Biochemist: The target is an OmpA family protein from Streptosporangiaceae, possibly one domain of it: MRRHVLAALPVVAALIGPTPAAEVPDANLREAVLDLTLTVEPLQTETGDGPLTKITISSDVLFAFDRAALTPVAARHLAGIAERLRTATGTVRVDGYTDAKGTNAYNAALSRRRAESVKQELDRILGGTPAIVASGHGEADPVAPNTKGGKDDPAGRAKNRRVVIRFES

The starting nanobody, numbered sequentially along its chain, is: DVQLVESGGGVVQPGGSLRLSCVASGYTVSDFGHGWYRQAPGKEREKVAHIDMVGRTSYADSAKGRFTISRDESKNTVYLQMNSLRPEDTAAYYCRAADLRRFKTYWGQGTLVTVSS

Co-folded model of the target and the binder:
Amino acid sequence: MRRHVLAALPVVAALIGPTPAAEVPDANLREAVLDLTLTVEPLQTETGDGPLTKITISSDVLFAFDRAALTPVAARHLAGIAERLRTATGTVRVDGYTDAKGTNAYNAALSRRRAESVKQELDRILGGTPAIVASGHGEADPVAPNTKGGKDDPAGRAKNRRVVIRFES
Amino acid sequence: DVQLVESGGGVVQPGGSLRLSCVASGYTVSDFGHGWYRQAPGKEREKVAHIDMVGRTSYADSAKGRFTISRDESKNTVYLQMNSLRPEDTAAYYCRAADLRRFKTYWGQGTLVTVSS
């Protein structure tokens, strides 16, 4: 599995063998920046359905590549989520998911450990109430295609690498 | 298919008791959260009691001390025991199930409770 880092833009683009003195026209730079900006996914989203709330967080924000230990940035995100969970009236579910790279068994174990790490941090912040149930689902229930036309789809895979927190209010 | 069927409503005098039942099918009751809601004529539906997947309960202020929510996994049923009933408890009572994993809510058809002299 390959690690995806925070939405920092990649390397400045004009890496083709340098011919000095030529500047990229300003319109091309703006268009390239806009294209990159438009393809950047939100790192955390929230949806509701009546009293139900679902918060989806990119695993790439919460964990280093192939790890289940939370990153320092994850603590900030989870503290904000913990404030939302203070209004929960019942059990909270934390569900981990992967993309389709790797074996089913590996992905199930990784997603379970990741969901458990999130649960443990939320329990620490909240003092154990509300009750949290953590589960790993591996590559099940994709929210975007892992492949397109028989070829790898890195954008879809990135959407699938997620932790989903569901609760009632 | 998930279905919820309420029963146990009826007419009762003030101070009386009723037990409402919500029989669930299509899932195991401990897999979902459940609540009892009520709606009096001309009023909005309000939550009365809730029981979560691990069995923790909570109550609206109007129900505390008088109402008890419980479940029986062997009968796949959620109950609301209502004691010390008052005329203001008159309403249609609805069972709600919440499937957090699939992000879906299910409602029963309701059972009428009338508290009158």

Structural biologist: Every structure and binding outcome we discuss is predicted by a computer model rather than measured.

Biochemist: The first step is R101Y, in the nanobody's CDR3. What happens?

Structural biologist: No appreciable change in affinity is predicted, so the starting design stays. The arginine lies against the target's R93, positive charge beside positive charge. Tyrosine removes that pairing, packs against the target's R93, D95 and H137, and hydrogen-bonds to Y97 and D141, while its backbone bonds to R166. The contacts don't explain why this brings no benefit.

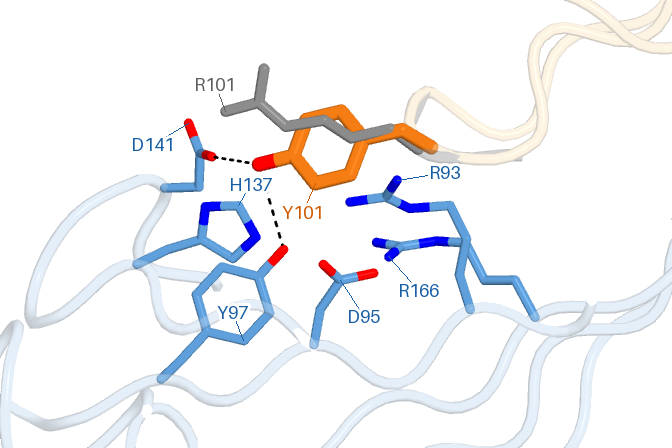
R101Y with target residues R93, D95, Y97, H137, D141 and R166, showing the old side chain in gray, the new in orange and the target's residues in blue. These views use one predicted model apiece and draw its polar contacts as dashes; the text follows the consensus of the predictions, so the two can differ.

Biochemist: What about G33Q, in CDR1?

Structural biologist: That gives a large predicted gain and becomes the best design so far. Glycine only grazes the target's E168. Glutamine hydrogen-bonds to it and to the target backbone at T89 and T91, so its amide plausibly ties a strand and a loop to one anchor.

CDR2 adjusts too: the binder's H50 rests on the target's T89, M53 makes a backbone hydrogen bond to T91, and V54 meets A131. In exchange, the binder's H50 and A98 lose interactions with the target's E168, and R96 leaves P51.

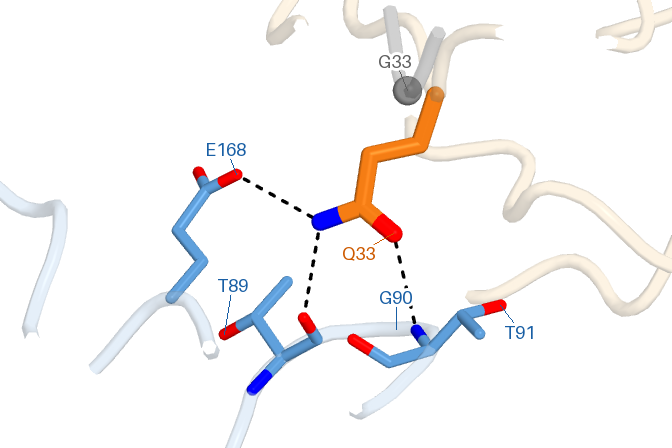
G33Q with target residues T89, G90, T91 and E168.

Biochemist: With Q33 in place, how does D52A in CDR2 fare?

Structural biologist: It is expected to reduce affinity, and aspartate stays. D52 nestles against the target's G90 and T91, whereas the smaller alanine touches only G90. Hydrogen bonds from the binder's Q33, M53 and R56 to the target's T89, T91 and G128, respectively, also disappear. I infer that aspartate helps seat the surrounding residues.

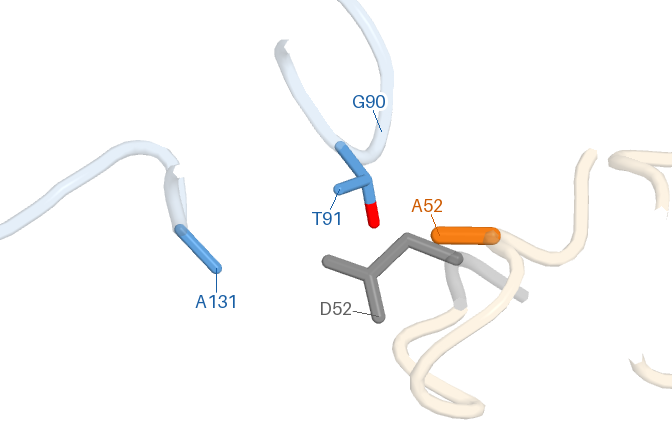
D52A with target residues G90, T91 and A131.

Biochemist: And L100E, in CDR3?

Structural biologist: A large loss is predicted, so it is dropped. Leucine lies against the target's R93 and F167. With glutamate, the model finds no reliable binding arrangement, leaving no new contacts to interpret. A nearby arginine might seem inviting for an acid, but covering a charged group costs it its water, and this spot probably suits a nonpolar side chain.

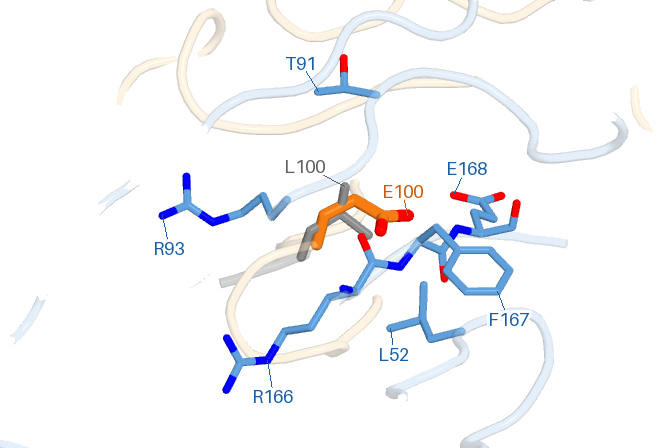
L100E, laid onto the earlier design's pose, with target residues L52, T91, R93, R166, F167 and E168.

Biochemist: What does Q33R do?

Structural biologist: It is predicted to be severely damaging, and Q33 remains. Glutamine's hydrogen bonds to the target's T89, T91 and E168 give way to a complex the model cannot place with confidence. Arginine could in principle pair with E168, but it is longer and its side chain only donates hydrogen bonds, whereas an amide also accepts them. Either difference might spoil the fit.

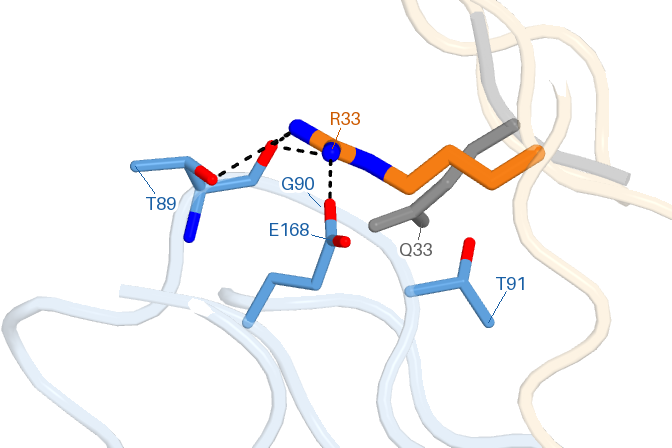
Q33R with target residues T89, G90, T91 and E168.

Biochemist: How about R56N, in CDR2?

Structural biologist: This is predicted to be harmless, though without benefit, so arginine stays. R56 hydrogen-bonds to the target's G128 backbone and leans on A131. The shorter asparagine just brushes A131, which suggests that arginine's contacts with this loop contribute little.

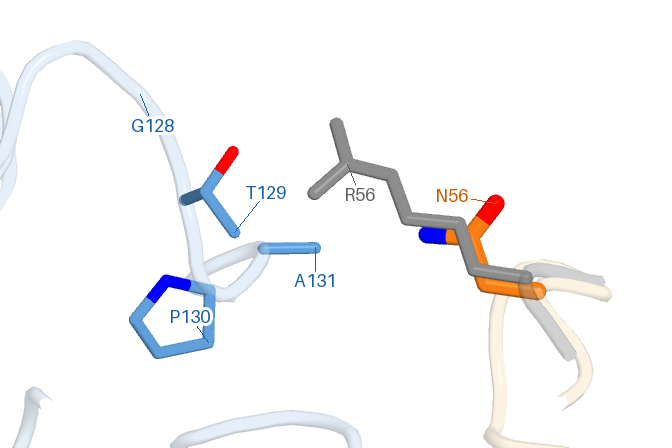
R56N with target residues G128, T129, P130 and A131.

Biochemist: What comes of L100R?

Structural biologist: It is expected to reduce affinity sharply, so leucine is retained. In place of leucine's packing on the target's R93 and F167, there is no trustworthy docked structure. Arginine could repel R93, but glutamate also fares badly here, so the shared problem is more likely the exchange of a compact hydrophobic group for a charge.

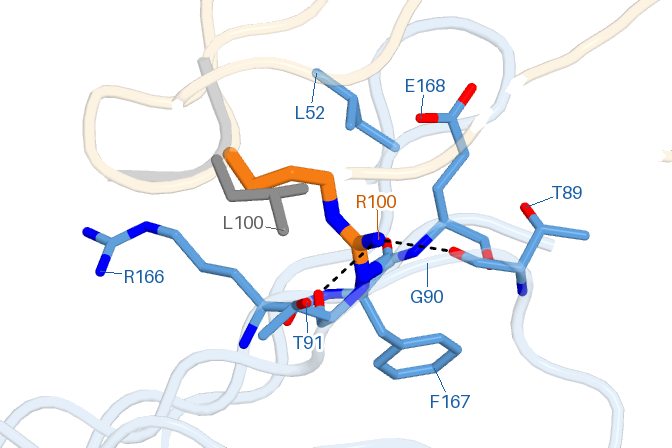
L100R with target residues L52, T89, G90, T91, R166, F167 and E168.

Biochemist: And M53F, in CDR2?

Structural biologist: The prediction is a loss, and methionine is kept. M53 packs against the target's T91 and bonds to it through the backbone. Phenylalanine touches both T91 and R93 but loses that bond. The binder's Q33, V54 and R56 also give up contacts with the target's T89, A131 and G128, respectively, although a few others form elsewhere. The rigid ring may displace a loop that flexible methionine lets settle.

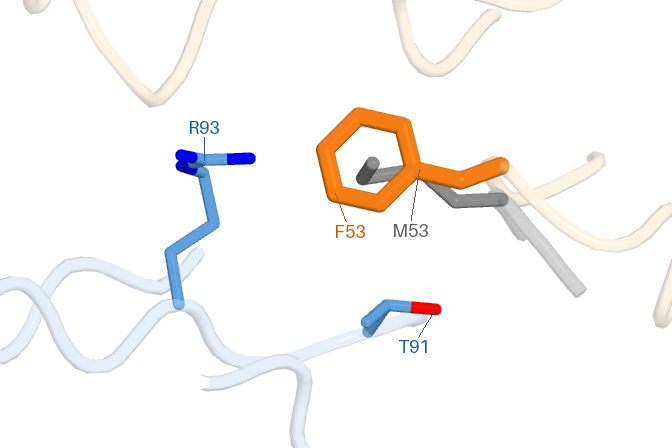
M53F with target residues T91 and R93.

Biochemist: What happens with R56Q?

Structural biologist: It is predicted to be tolerated, leaving the best design so far unchanged. Arginine's contacts with the target's G128 and A131 vanish, and glutamine finds no lasting partner. Together with the asparagine result, this suggests that a hydrogen bond can appear in a structure without being needed.

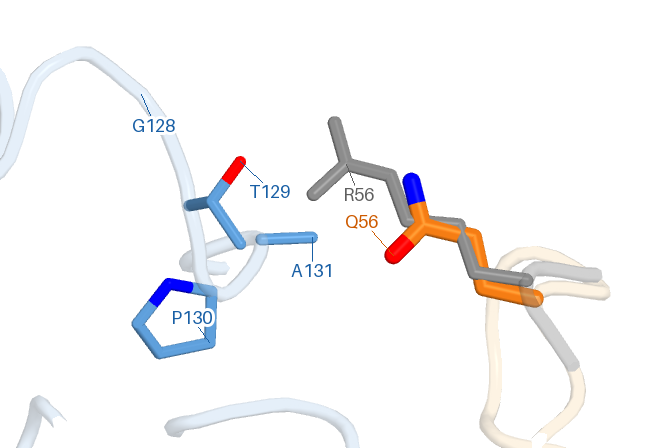
R56Q with target residues G128, T129, P130 and A131.

Biochemist: How does D52N compare?

Structural biologist: It brings a large predicted loss and is set aside. Although nearly aspartate's size, asparagine keeps contact with the target's G90 but not T91. The binder's Q33 loses its bond to the target's T89, and V54 and R56 lose contacts in the G128 to A131 loop. Aspartate's charge or hydrogen-bonding pattern may matter, but the contacts don't explain why asparagine fares worse than alanine.

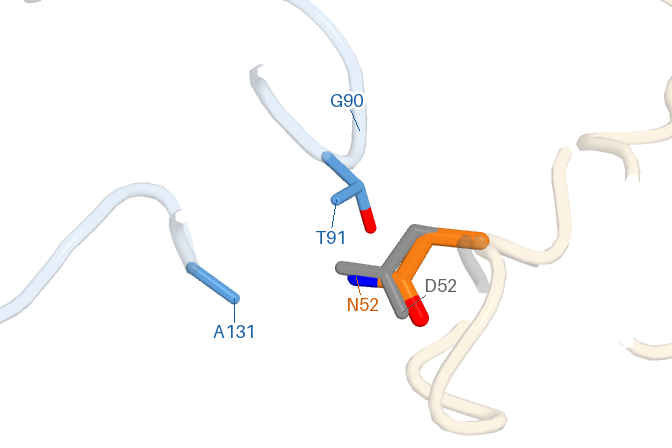
D52N with target residues G90, T91 and A131.

Biochemist: What about R101H?

Structural biologist: Predicted affinity is essentially unchanged, so R101 stays. Both side chains lie against the target's R93 and H137. Histidine, usually neutral, avoids the like-charge pairing with R93 and adds a backbone hydrogen bond to the target's R166. Relieving that repulsion is apparently not enough by itself.

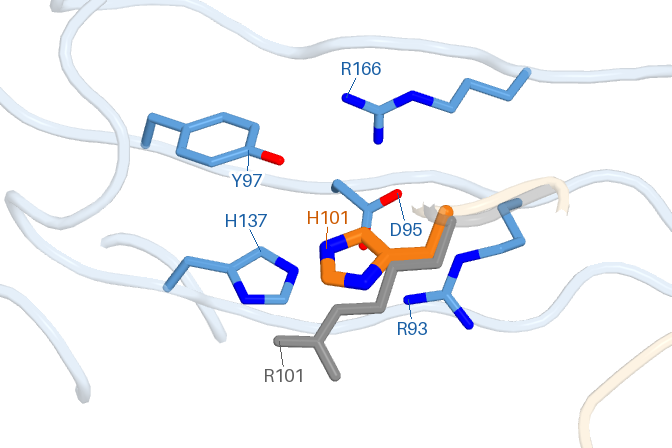
R101H with target residues R93, D95, Y97, H137 and R166.

Biochemist: And Q33T?

Structural biologist: That is predicted to be very harmful, so glutamine stays. Threonine still hydrogen-bonds to the target's E168, but it loses both bonds to the backbone at T89 and T91, presumably because it is too short. The binder's H50, M53 and V54 also lose the contacts they gained with G33Q. Bonding to E168 alone appears insufficient, which points to the value of glutamine's reach to the loop.

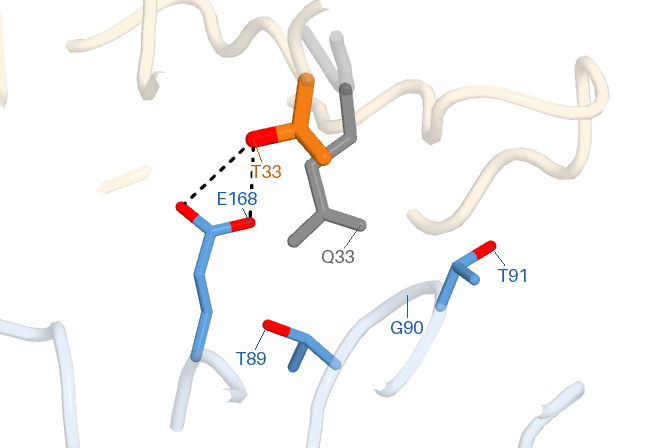
Q33T with target residues T89, G90, T91 and E168.

Biochemist: What does R101D give?

Structural biologist: A large predicted loss, and it is not carried forward. Aspartate turns the like-charge pairing with the target's R93 into a salt bridge, but it now sits near the target's negative D95. It also lacks arginine's packing on R93 and H137. This patch carries both charges, so reversing the binder's charge probably trades one repulsion for another while covering less surface.

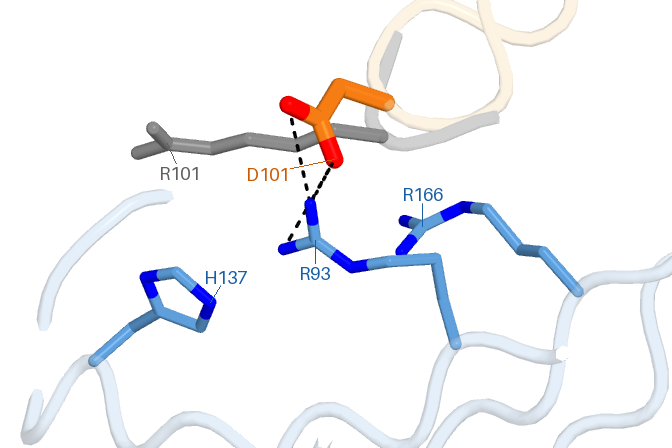
R101D with target residues R93, H137 and R166.

Biochemist: How does D52E fare?

Structural biologist: It is predicted to be damaging, so D52 remains. Glutamate keeps the charge and the contact with the target's G90, and it hydrogen-bonds to T91 instead of packing against it. However, the binder's Q33 and H50 lose their contacts with the target's T89, and M53 loses its backbone bond to T91. Across the three replacements, this position seems to need aspartate's length as well as its carboxylate.

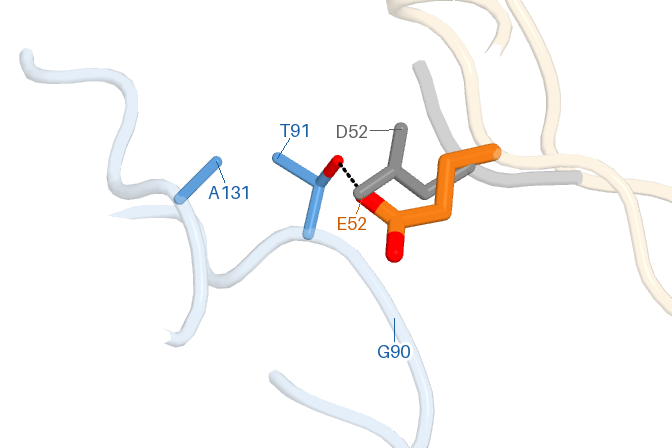
D52E with target residues G90, T91 and A131.

Biochemist: What about R101Y, now in the design carrying Q33?

Structural biologist: Here it is expected to enhance affinity, and it becomes the best design so far. Arginine packs on the target's R93 and H137, with an awkward charge pairing. Tyrosine covers both, along with D95 and R166, hydrogen-bonds to the target's Y97 and D141, and keeps a backbone bond to R166. A neutral ring with a hydroxyl plausibly suits this mixed-charge surface.

The contacts closely resemble those in the first step, so they don't account for the different outcome. Perhaps tyrosine pays off only once Q33 anchors the binder.

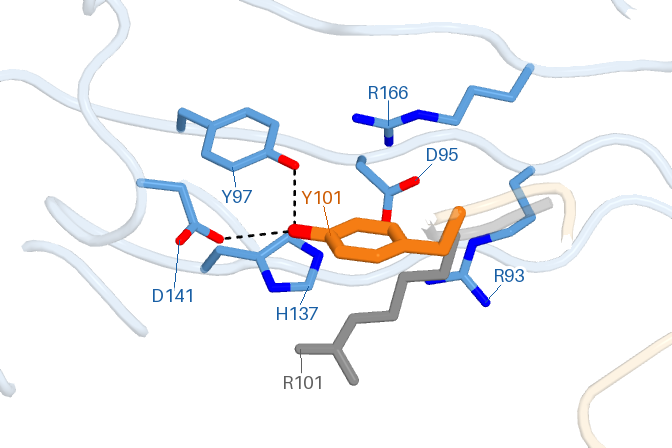
R101Y with target residues R93, D95, Y97, H137, D141 and R166.

Biochemist: With Q33 and Y101 present, what does R96V in CDR3 do?

Structural biologist: It is predicted to be harmful, and arginine is kept. R96 forms a salt bridge with the target's E168, while the short, nonpolar valine makes no persistent contact. The binder's framework K47 pairs with E168 instead, and its H50 bonds there too, but these substitutes apparently fall short.

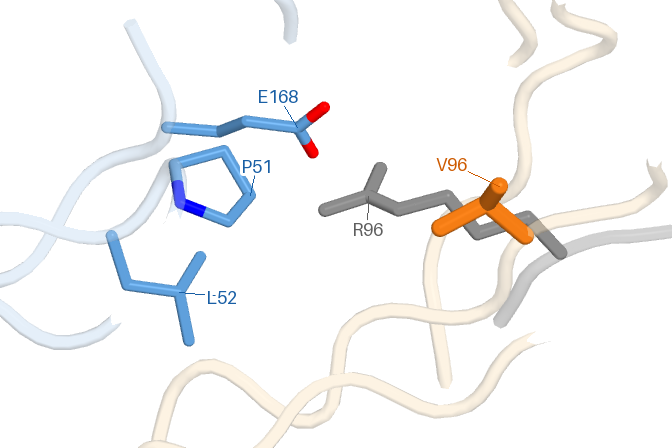
R96V with target residues P51, L52 and E168.

Biochemist: And T105L, also in CDR3?

Structural biologist: That is predicted to be advantageous, making it the best design so far. Threonine only skims the target's L52, whereas leucine settles against both P51 and L52. Those residues are nonpolar, so the larger hydrophobic side chain likely helps by shielding more of them from water.

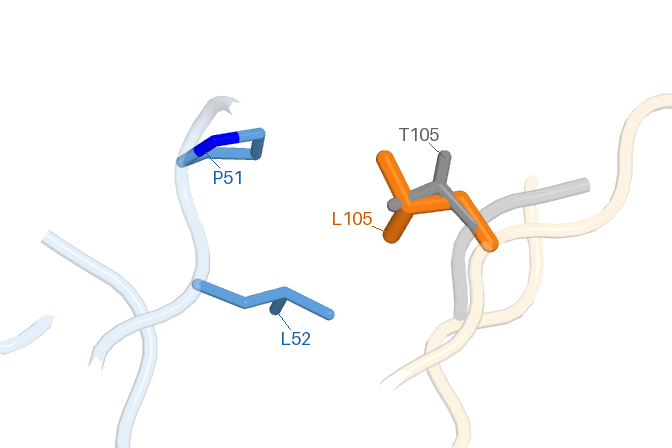
T105L with target residues P51 and L52.

Biochemist: What happens with F103S, in the same loop?

Structural biologist: It is predicted to be tolerated, with no gain, so phenylalanine stays. Its ring spreads over the target's G48, D49, L52, T53 and K54, while serine makes only glancing contact with D49 and L52. The contacts don't explain why losing so much packing costs so little.

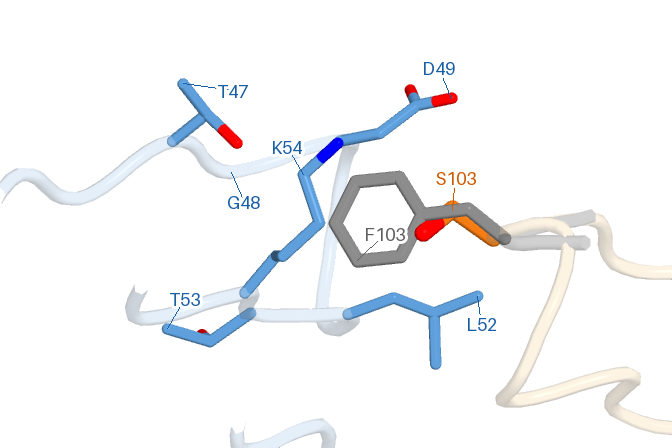
F103S with target residues T47, G48, D49, L52, T53 and K54.

Biochemist: Which design is best overall?

Structural biologist: The one carrying G33Q, R101Y and T105L. It shows a large predicted gain over the start, with a confidently modelled interface. Its sequence is: DVQLVESGGGVVQPGGSLRLSCVASGYTVSDFQHGWYRQAPGKEREKVAHIDMVGRTSYADSAKGRFTISRDESKNTVYLQMNSLRPEDTAAYYCRAADLYRFKLYWGQGTLVTVSS

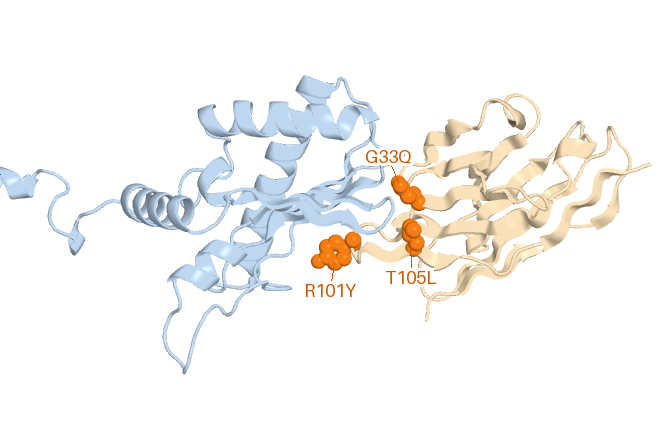
The whole final complex, with the target in pale blue, the binder in pale orange and the side chains that differ from the start as orange spheres.

Biochemist: So what does this target want from a binder?

Structural biologist: The predictions favor a precise polar fit around the target's T89 to T91 loop and E168. On the binder, that means glutamine at 33 to bridge them, aspartate at 52 and flexible methionine at 53 against the loop, and arginine at 96 to pair with E168.

They also favor hydrophobic leucines at binder positions 100 and 105, the first against the target's R93 and F167, the second against P51 and L52. With Q33 present, tyrosine at 101 suits the mixed-charge patch around the target's R93 and D95. Binder positions 56 and 103 appear more forgiving, despite their visible contacts.

On the binder, the predictions argue against either charge at 100, aspartate at 101, phenylalanine at 53 and valine at 96. They also disfavor arginine or threonine at 33, and even close chemical relatives of aspartate at 52.